# Mutating a minibinder against a pentapeptide repeat protein

A phenylalanine sits at the heart of this site on a pentapeptide repeat protein from Acaryochloris. The loops around it present small residues and a neighbouring tyrosine, with arginines and a lysine farther out.

The target, possibly one domain of the full protein: MKEVFISIPNISKGLLMMTNNKEVSPISGTNNLLSILLRGSETWNDWRIKNPTVPINLFKANLSNALLRGANFASADFRKAKLFRADLRATCLYRADLRGANLRGANLFGANLSGANLSGANLSNAMLYCANLGGANLRGTILDSANLMRANFSHGDLRNAILRNAKLQGTHFDGTRMLRTDLDEINLSKTQIDGVHLMDIDLNNSAMENAAITGFLIS

The starting minibinder, 92 residues long: SERFRRAKRETVRFFRAIARVARERGERVDLAGFIREFLAAQAPSSSSSSEEDEELLAGADDDSLVDPEDLREVRNLDAGILQSRISAFRPR

Backbone model:
């Protein structure tokens, strides 16, 4: 098994600043968490099992390009974290706080984001294939060109979200709020809307006047 | 919930189709490993291991469980999209 690579370009600077001692975080602070993550997601998950009450503070952490597949980040604080092109496949982000996070190009294939707060996050070009976003707060989230095929947004809040050029085949929107959701340039050809679930969604959004979505609901 | 359990089963079923196509293309596949991680991610508590999850995992390498309609869908994916899905199942 290869060591998981985590891109931490600022960890050395953090350690150097911590040598001042008077202003450094406790040993359980963000830099300590990053050192555990550097050892790989299996080590991280074992540590979480042994330390279930330790809050996971990754606020503004730089995890761009990090290899985090399978890591348990339930309830973690990722506000304004840099997760550009991070490998988050099959991660647990259940009820994680991702407000303002940069997830551009991140790979979230099969991730659990149910109940997560993604308000104002940037998920442009993210891979969300088969991701679970049930009950997630996606208000004002940028999902431009994201791959959402077979994702689950059931009971999510997509108000003011931007989904231009997103791929939606097989995506579940049951009970989803979509008021003022930007769906411009979505290709919803007849073959690409097969399996889209639109039951109980809020259709009071001019972008949802696309006839291909309406045609799916009829059939 | 029942909808959640159905979505989980359908997703694992679909993973089998992707893995089947990957094997046909000569790719190395650890579907059981990925399913284990996926199922663990869906259970946010450390104690939630279910009999259903164990059955889904046990069926990971059973090609008879591949749904023909899922297989048809996977074979119709754009080549770049398909490759990114196949890479998800590479051994760690």
């Amino acid at each position: 098994m290869k060591e998981v690579f985590i891109s931490i370009p600022n960890i050395s600077k953090g350690l150097l600043m911590m040598t001042n001692n008077k202003e450094v975080s406790p040993i359980s602070g963000t830099n300590n968490l990053l050192s555990i993550l550097l050892r790989g997601s299996e080590t991280w998950n074992d540590w979480r099992i042994k330390n279930p009450t330790v809050p996971i503070n990754l606020f503004k952490a730089n995890l761009s390009n990090a290899l985090l597949r399978g890591a348990n980040f339930a309830s973690a604080d990722f506000r304004k974290a840099k997760l550009f092109r991070a490998d988050l496949r099959a991660t647990c982000l259940y009820r994680a706080d991702l407000r303002g996070a940069n997830l551009r190009g991140a790979n979230l294939f099969g991730a659990n984001l149910s109940g997560a707060n993604l308000s104002g996050a940037n998920l442009s070009n993210a891979m969300l294939y088969c991701a679970n976003l049930g009950g997630a707060n996606l208000r004002g989230t940028i999902l431009d060109s994201a791959n959402l095929m077979r994702a689950n947004f059931s009971h999510g809040d997509l108000r003011n979200a931007i989904l231009r050029n997103a791929k939606l085949q097989g995506t579940h929107f049951d009970g989803t709020r979509m008021l003022r959701t930007d769906l411009d340039e979505i290709n919803l050809s007849k073959t690409q809307i097969d399996g889209v679930h639109l039951m109980d969604i809020d259709l009071n959004n001019s972008a949802m006047e696309n006839a291909a979505i309406t045609g799916f609901l009829i059939s | 919930s029942e909808r959640f359990r159905r979505a989980k089963r359908e997703t694992v079923r679909f993973f089998r189709a992707i893995a089947r196509v990957a094997r046909e293309r000569g790719e190395r596949v650890d579907l059981a490993g990925f399913i284990r991680e996926f199922l663990a991610a869906q259970a946010p508590s450390s104690s939630s291991s279910s009999e259903e999850d164990e059955e889904l995992l046990a069926g990971a390498d059973d090609d008879s469980l591949v749904d023909p309609e899922d297989l048809r869908e996977v074979r119709n994916l754009d080549a770049g999209i398909l490759q990114s899905r196949i890479s998800a199942f590479r051994p760690r």

All structures here are computed, and every statement about binding is a prediction drawn from a modelled interface, with nothing measured.

That phenylalanine is target F109. In the starting model, the binder surrounds it with F15 from helix 1, F34 from helix 2, and A88 and F89 from helix 5. On helix 4, binder D70 and E73 form salt bridges with target R150. Each variant is made from the running best, initially this design, and compared with it.

## R85A

In the R85A variant, predicted binding is far stronger than in the starting design. On helix 5, binder R85 lies against target Y129 and hydrogen-bonds to target N147. Alanine keeps the tyrosine contact and gives up the hydrogen bond.

Losing a bond hardly explains the gain. My inference is that a long, charged side chain costs more to accommodate beside this largely nonpolar patch than its hydrogen bond repays. Alanine also suits a helix. R85A is carried forward.

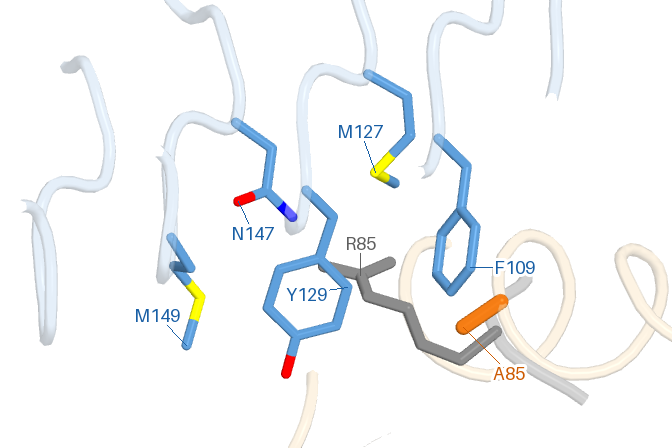
R85A near target F109, Y129 and N147, with the old side chain in gray, the new one in orange and target residues in blue. The close-ups each come from a single predicted structure, whose polar contacts are dashed; the discussion ignores those that don't recur across predictions.

## R3E

R3E looks binding-neutral in the prediction. Binder R3, on helix 1, forms a salt bridge with target D174 in the starting model, but in the running best it only grazes D174 and H155. Glutamate just brushes H155. With so little engagement here, reversing the charge probably has little to disturb. R3 stays.

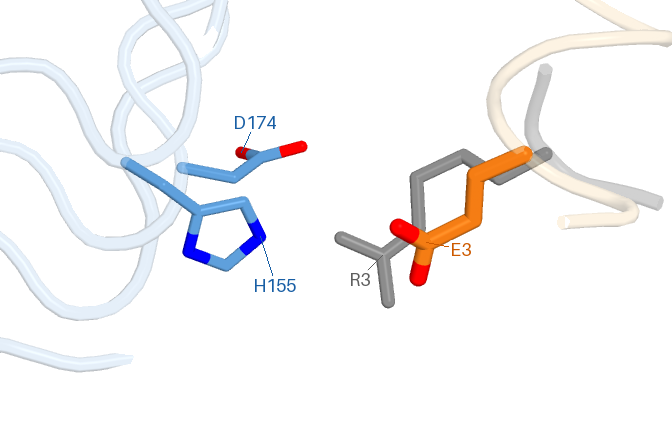
R3E beside target H155 and D174.

## S47P+I81D

If the binder takes on S47P+I81D, its engagement with the target is expected to improve. Binder position 47 lies in a loop and makes no lasting contact as either residue. On helix 5, I81 rests against target K167. Aspartate keeps that contact, adds a salt bridge to the lysine and hydrogen-bonds to target N147. Binder S84 also settles against target M127.

An acid can answer the lysine's charge as isoleucine cannot, which is a plausible explanation, though this variant does not separate the mutations. Both are carried forward.

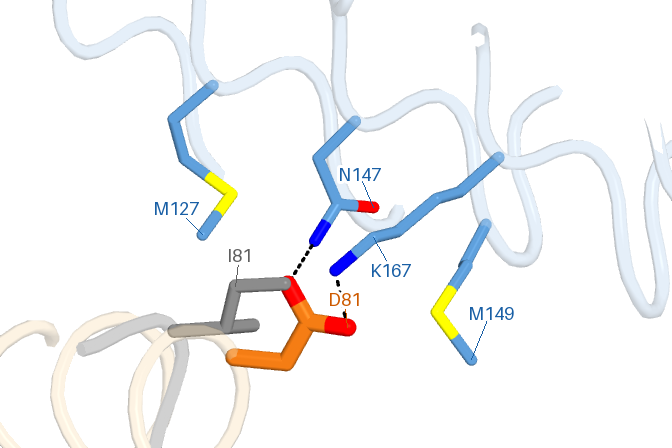
I81D with target M127, N147, M149 and K167.

## F15W+E37P

Modelling places F15W+E37P far below the running best. On helix 1, tryptophan retains the contacts of binder F15 with target F109 and C130 and also reaches G110. On helix 2, binder E37 packs against target R69 and G70 and pairs with the arginine's charge, whereas proline only skims G70 and A90. Binder S84 loses target M127.

Proline lacks the amide hydrogen a helix needs, and the larger indole may crowd the centre of the interface. Either could be responsible, and neither is kept.

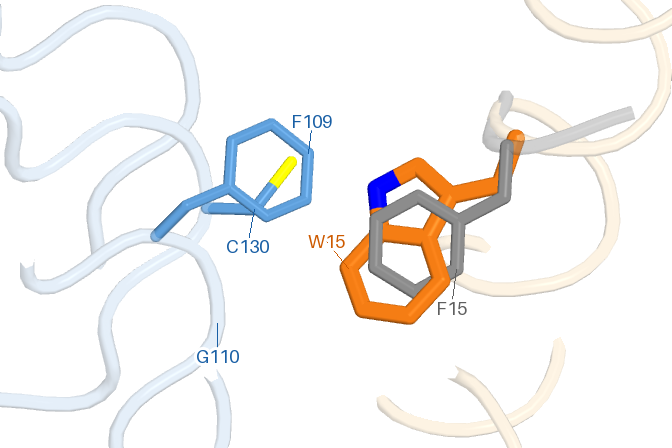
F15W against target F109, G110 and C130.

## F14Q

With F14Q, binding is predicted to be about as strong as in the running best. Binder F14, on helix 1, lies against target Y129 and R150. Glutamine hydrogen-bonds to both and packs against C130 and R150. Elsewhere, binder I18 meets target Y129, E73 meets target M149 and A88 gains a backbone hydrogen bond to target R69, while E37 leaves target G70.

The polar bonds seem to compensate for the lost aromatic surface, but no more. The running best keeps F14.

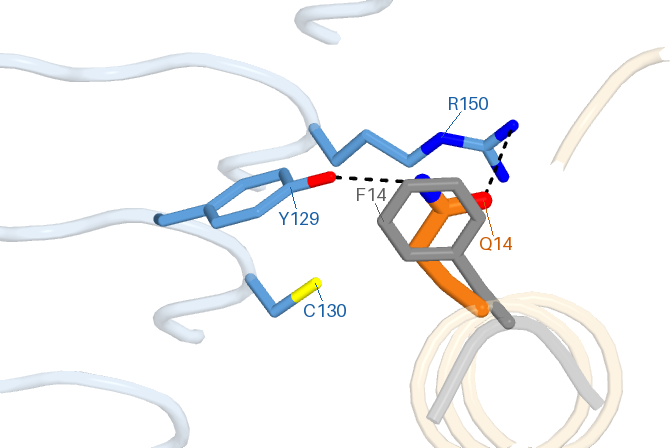
F14Q among target Y129, C130 and R150.

## E37R

E37R appears to leave predicted binding unchanged. The glutamate's salt bridge with target R69 gives way to two positive charges close together, although binder R37 still touches target G70. New hydrogen bonds link binder E73, S87 and A88 to target Y129, R89 and R69 respectively, while D81 loses its packing against target K167.

Those gains may offset the repulsion, or a salt bridge at this edge may simply be worth little in water. The mutation is not adopted here.

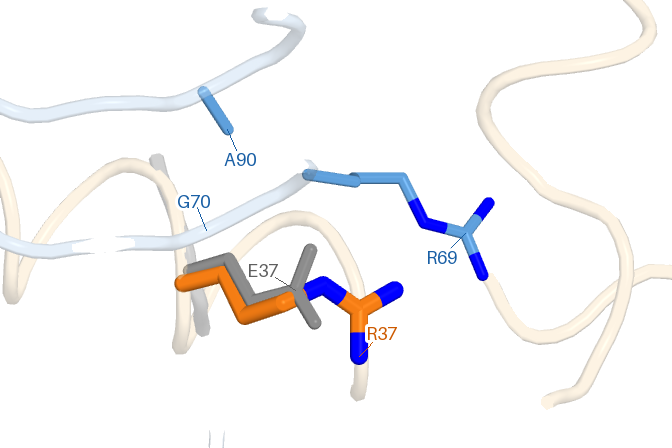
E37R near target R69, G70 and A90.

## A41T+S84V

Given A41T+S84V, the binder is expected to engage the target less well. On helix 2, threonine preserves both the contact of binder A41 with target C92 and its backbone hydrogen bond to target N112, and it also touches T91. On helix 5, valine meets target M127 just as serine does.

The contacts do not explain the decline. Both new residues branch at the beta carbon, which could strain a helix or a close fit. The pair is dropped.

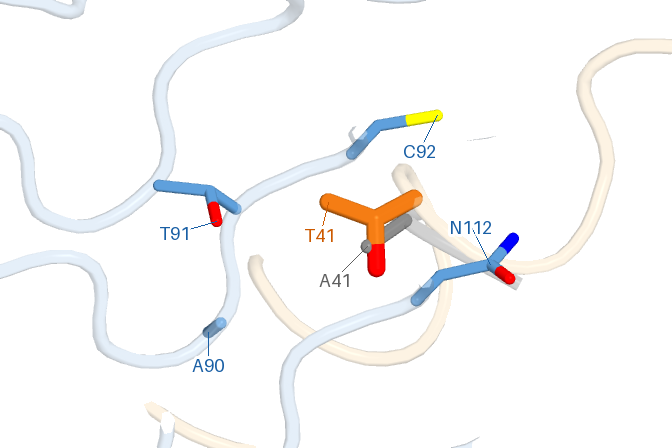
A41T with target A90, T91, C92 and N112.

## T11N

The calculation puts T11N level with the running best. Either side chain at this helix 1 position rests on target C130, suggesting that the contact needs only a residue of modest size. Binder Q42 stops packing against target N112 at no evident cost. T11 remains.

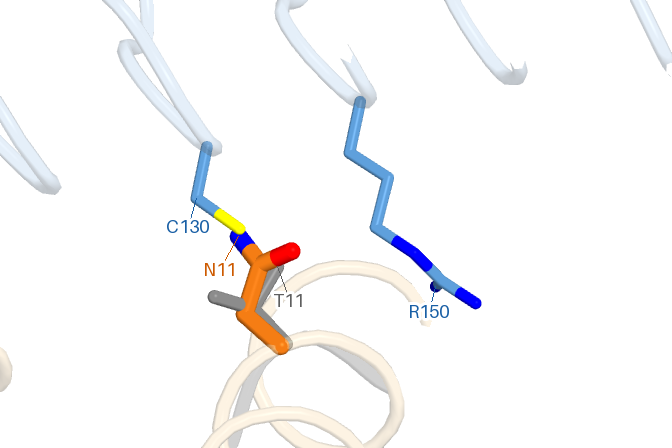
T11N beside target C130 and R150.

## N76S

In the N76S variant, the modelled association is about as strong as in the running best. Neither asparagine nor serine at this helix 4 position holds a contact with the target, so there is probably little for the exchange to alter. N76 is retained.

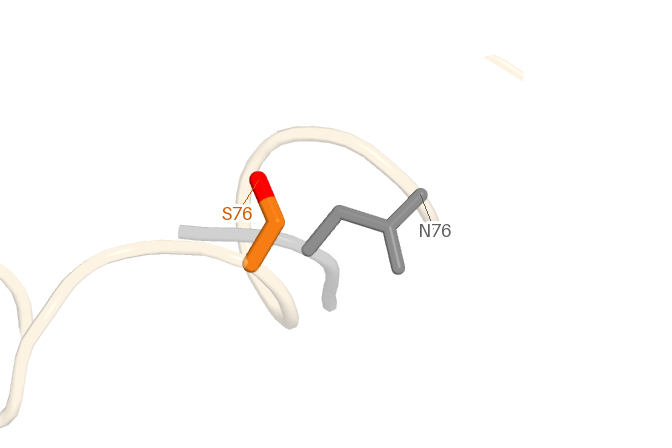
N76S, with no target residue near enough to be drawn.

## F38W

F38W seems neutral for computed binding. Binder F38, on helix 2, lies over target G110, where the absence of a side chain lets a ring approach the backbone. Tryptophan does likewise and adds a hydrogen bond to that backbone. However, binder E37 loses its packing against target R69 and G70, as does Q42 against target N112. The larger ring may gain its bond at its neighbours' expense. F38 stays.

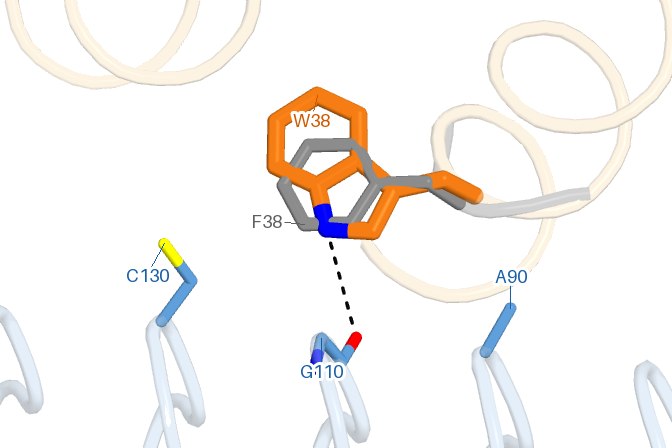
F38W near target A90, G110 and C130.

## R13L+Q42E+R92H

If the binder acquires R13L+Q42E+R92H, its engagement is predicted to be severely impaired. In the running best, R13 on helix 1 sits near the like charge of target R150, and Q42 on helix 2 touches target N112. The binder's terminal R92 hydrogen-bonds to target S41 and to the backbone of R69, lying against that arginine despite their shared charge.

The variant cannot be placed reliably on the target, so there are no new contacts to interpret. Losing the bonds of R92 could matter, but so could either other mutation. None is kept.

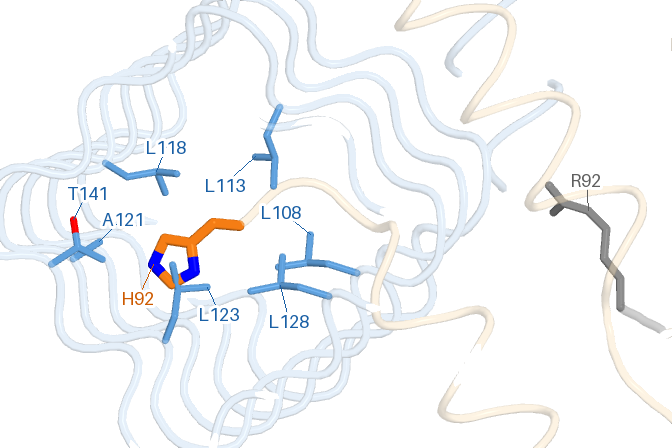
R92H, with the variant laid onto the earlier design's pose and target residues including L108, L113, L123 and L128 drawn.

## R28E+P47G+D78R

R28E+P47G+D78R ranks alongside the running best in predicted binding. All are in binder loops, and positions 28 and 47 have no persistent target contact before or after. D78R replaces a salt bridge to target K167 with a nearby like charge. Perhaps a loop can absorb this, particularly with binder D81 still available to the lysine. The running best is unchanged.

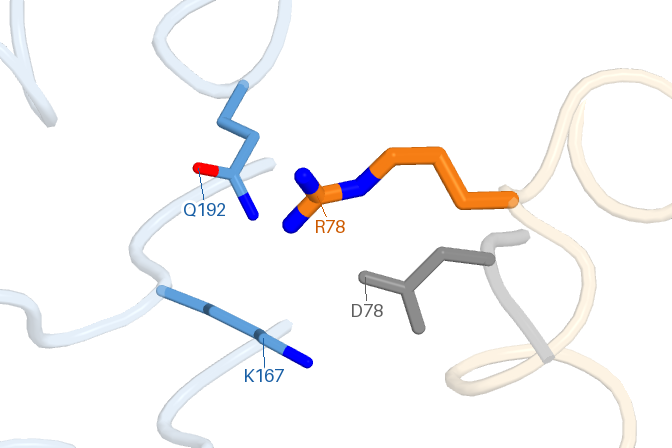
D78R with target K167 and Q192.

## A7I+F14Q+E37R

In the A7I+F14Q+E37R variant, predicted binding is stronger than in the running best. Binder A7, on helix 1, has no stable contact, whereas isoleucine reaches target N152 and H172. Q14 hydrogen-bonds to target Y129 and R150, which F14 only packs against, and also touches C130. R37 again gives up the salt bridge to target R69.

Binder R3, I18 and E73 gain packing against target D174, Y129 and M149 respectively. Binder S87 and R90 lose backbone hydrogen bonds, and D81 loses its packing against target K167. Since F14Q and E37R are each neutral alone, A7I is the likeliest contributor, though the mutations may cooperate. All three are carried forward.

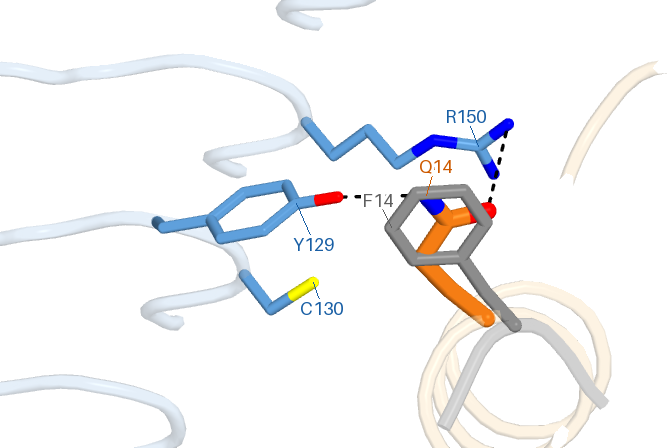
F14Q in the combined variant, with target Y129, C130 and R150.

## I7Y+F34D

I7Y+F34D looks very damaging to predicted binding. The mutations replace binder I7, which lies on target N152 and H172, and F34 on helix 2, which covers target A90 and F109. No trustworthy arrangement of the complex emerges.

Burying an aspartate against that nonpolar patch should be costly, and tyrosine may be too large at position 7. The effects cannot be separated, and both mutations are discarded.

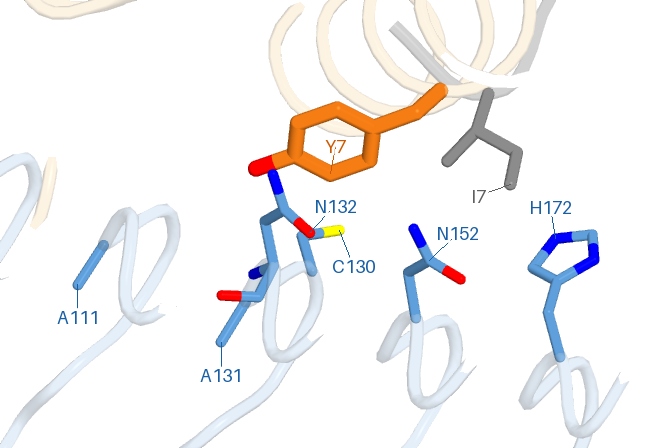
I7Y, with the variant laid onto the earlier design's pose, near target C130, N132, N152 and H172.

## Q14F+A40R+D81I

With Q14F+A40R+D81I, the binder's hold on the target is expected to weaken. Phenylalanine at binder position 14 still touches target Y129 and R150 but loses the hydrogen bonds. Position 40, on helix 2, has no lasting contact either way. Isoleucine at 81 leans on target K167 without the aspartate's salt bridge or its hydrogen bond to N147.

Binder D78 also loses its salt bridge, and I18 and E73 lose packing, although R37 touches target G70 and the backbone bonds of S87 and R90 return. The result fits a preference for aspartate at 81 without isolating it. The running best stands.

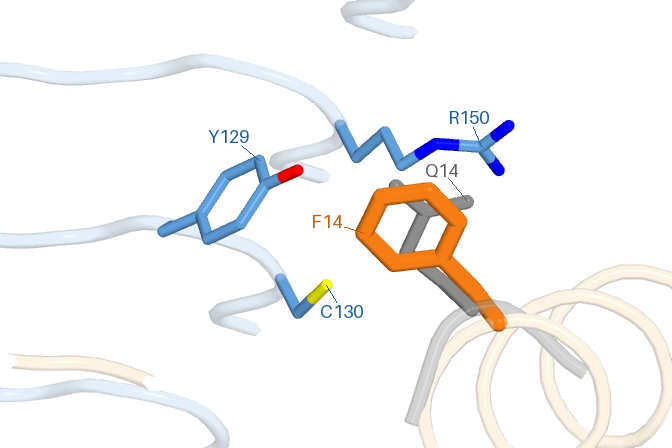
Q14F beside target Y129, C130 and R150.

## I7A

The prediction places I7A far below the running best. Alanine loses target N152 and H172 and only grazes N132. Along helix 1, binder R3 parts from target D174 and T11 from target C130. New contacts from binder F15, Q42 and S87 do not make up the difference.

This reversion isolates position 7 and shows that isoleucine matters in this background. I infer that it seats this end of helix 1, helping its neighbours make their contacts too. I7 is kept.

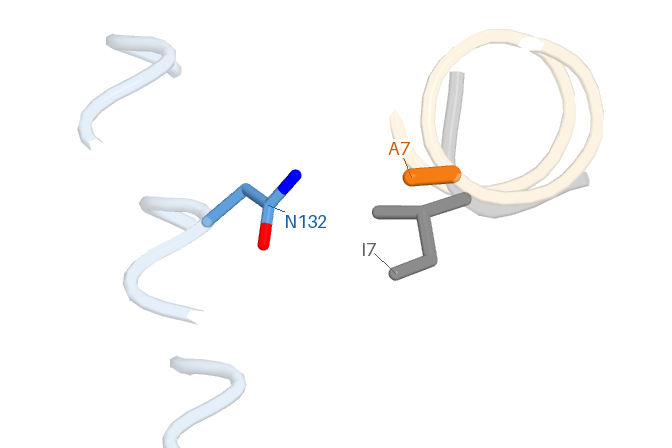
I7A near target N132, with the old binder laid onto the new pose.

## R6T+Q14D

In the R6T+Q14D variant, computed binding is far weaker than in the running best. On helix 1, binder R6 only brushes target H172, and threonine has no steady partner. Aspartate at 14 keeps packing against target C130 and R150 and forms a salt bridge with the arginine, but loses Y129 altogether. Binder R13 is no longer close to target R150.

The charges look more favourable, yet the design fares worse. Both phenylalanine and glutamine reach Y129, so aspartate may be too short, or too costly to strip of water here. R6T could also contribute, and neither mutation is kept.

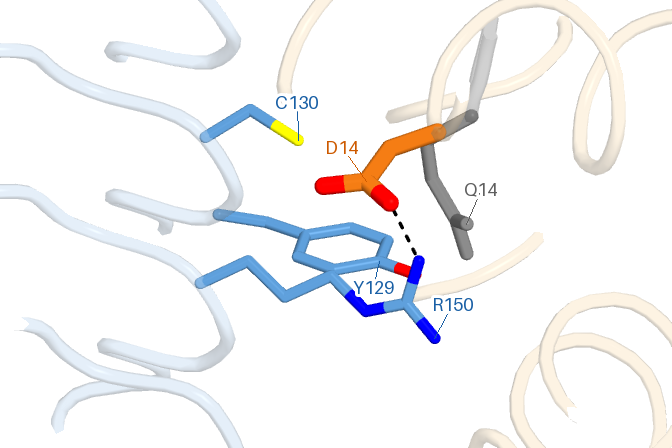
Q14D with target Y129, C130 and R150.

## What this target wants from a binder

The best design overall carries A7I+F14Q+E37R+S47P+I81D+R85A. Its interface is modelled with confidence, and it is predicted to bind far better than the starting design.

Its sequence: SERFRRIKRETVRQFRAIARVARERGERVDLAGFIRRFLAAQAPSSPSSSEEDEELLAGADDDSLVDPEDLREVRNLDAGDLQSAISAFRPR

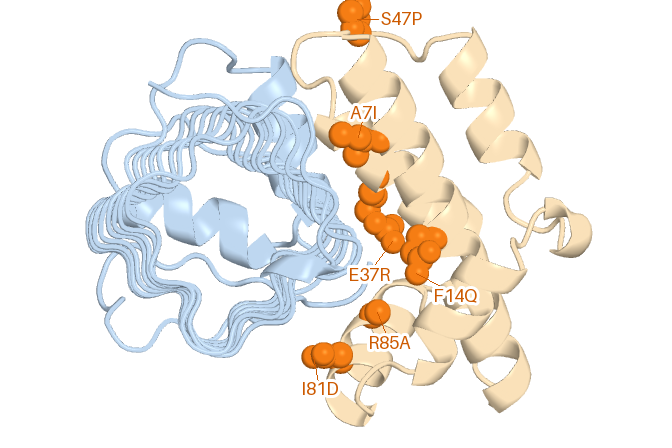
The final complex, with the target in pale blue, the binder in pale orange and the side chains that differ from the start as orange spheres.

The predictions favour a nonpolar cover over target F109, supplied by binder F15, I18, F34, A85, A88 and F89, with an aromatic ring at 38 over target G110. The clearest preferences, each supported by a single mutation, are a small alanine over arginine at binder position 85, and isoleucine over alanine at 7, where it reaches target N152 and H172.

Around that centre, the models favour a residue at binder position 14 that spans target Y129 and R150, as glutamine and phenylalanine both do. Aspartate at 81 appears to suit target N147 and K167, though that evidence comes from combined mutations. Charge reversals at binder positions 3, 37 and 78 are tolerated in the backgrounds tried, so a salt bridge alone is a poor guide to predicted affinity.

The predictions argue against combinations that put a charge at binder position 34, proline in helix 2 with a larger ring at 15, beta-branched residues at 41 and 84, or aspartate at 14. They also disfavour R13L+Q42E+R92H. Each of these warnings comes from a variant with several mutations, so the share of any one remains uncertain.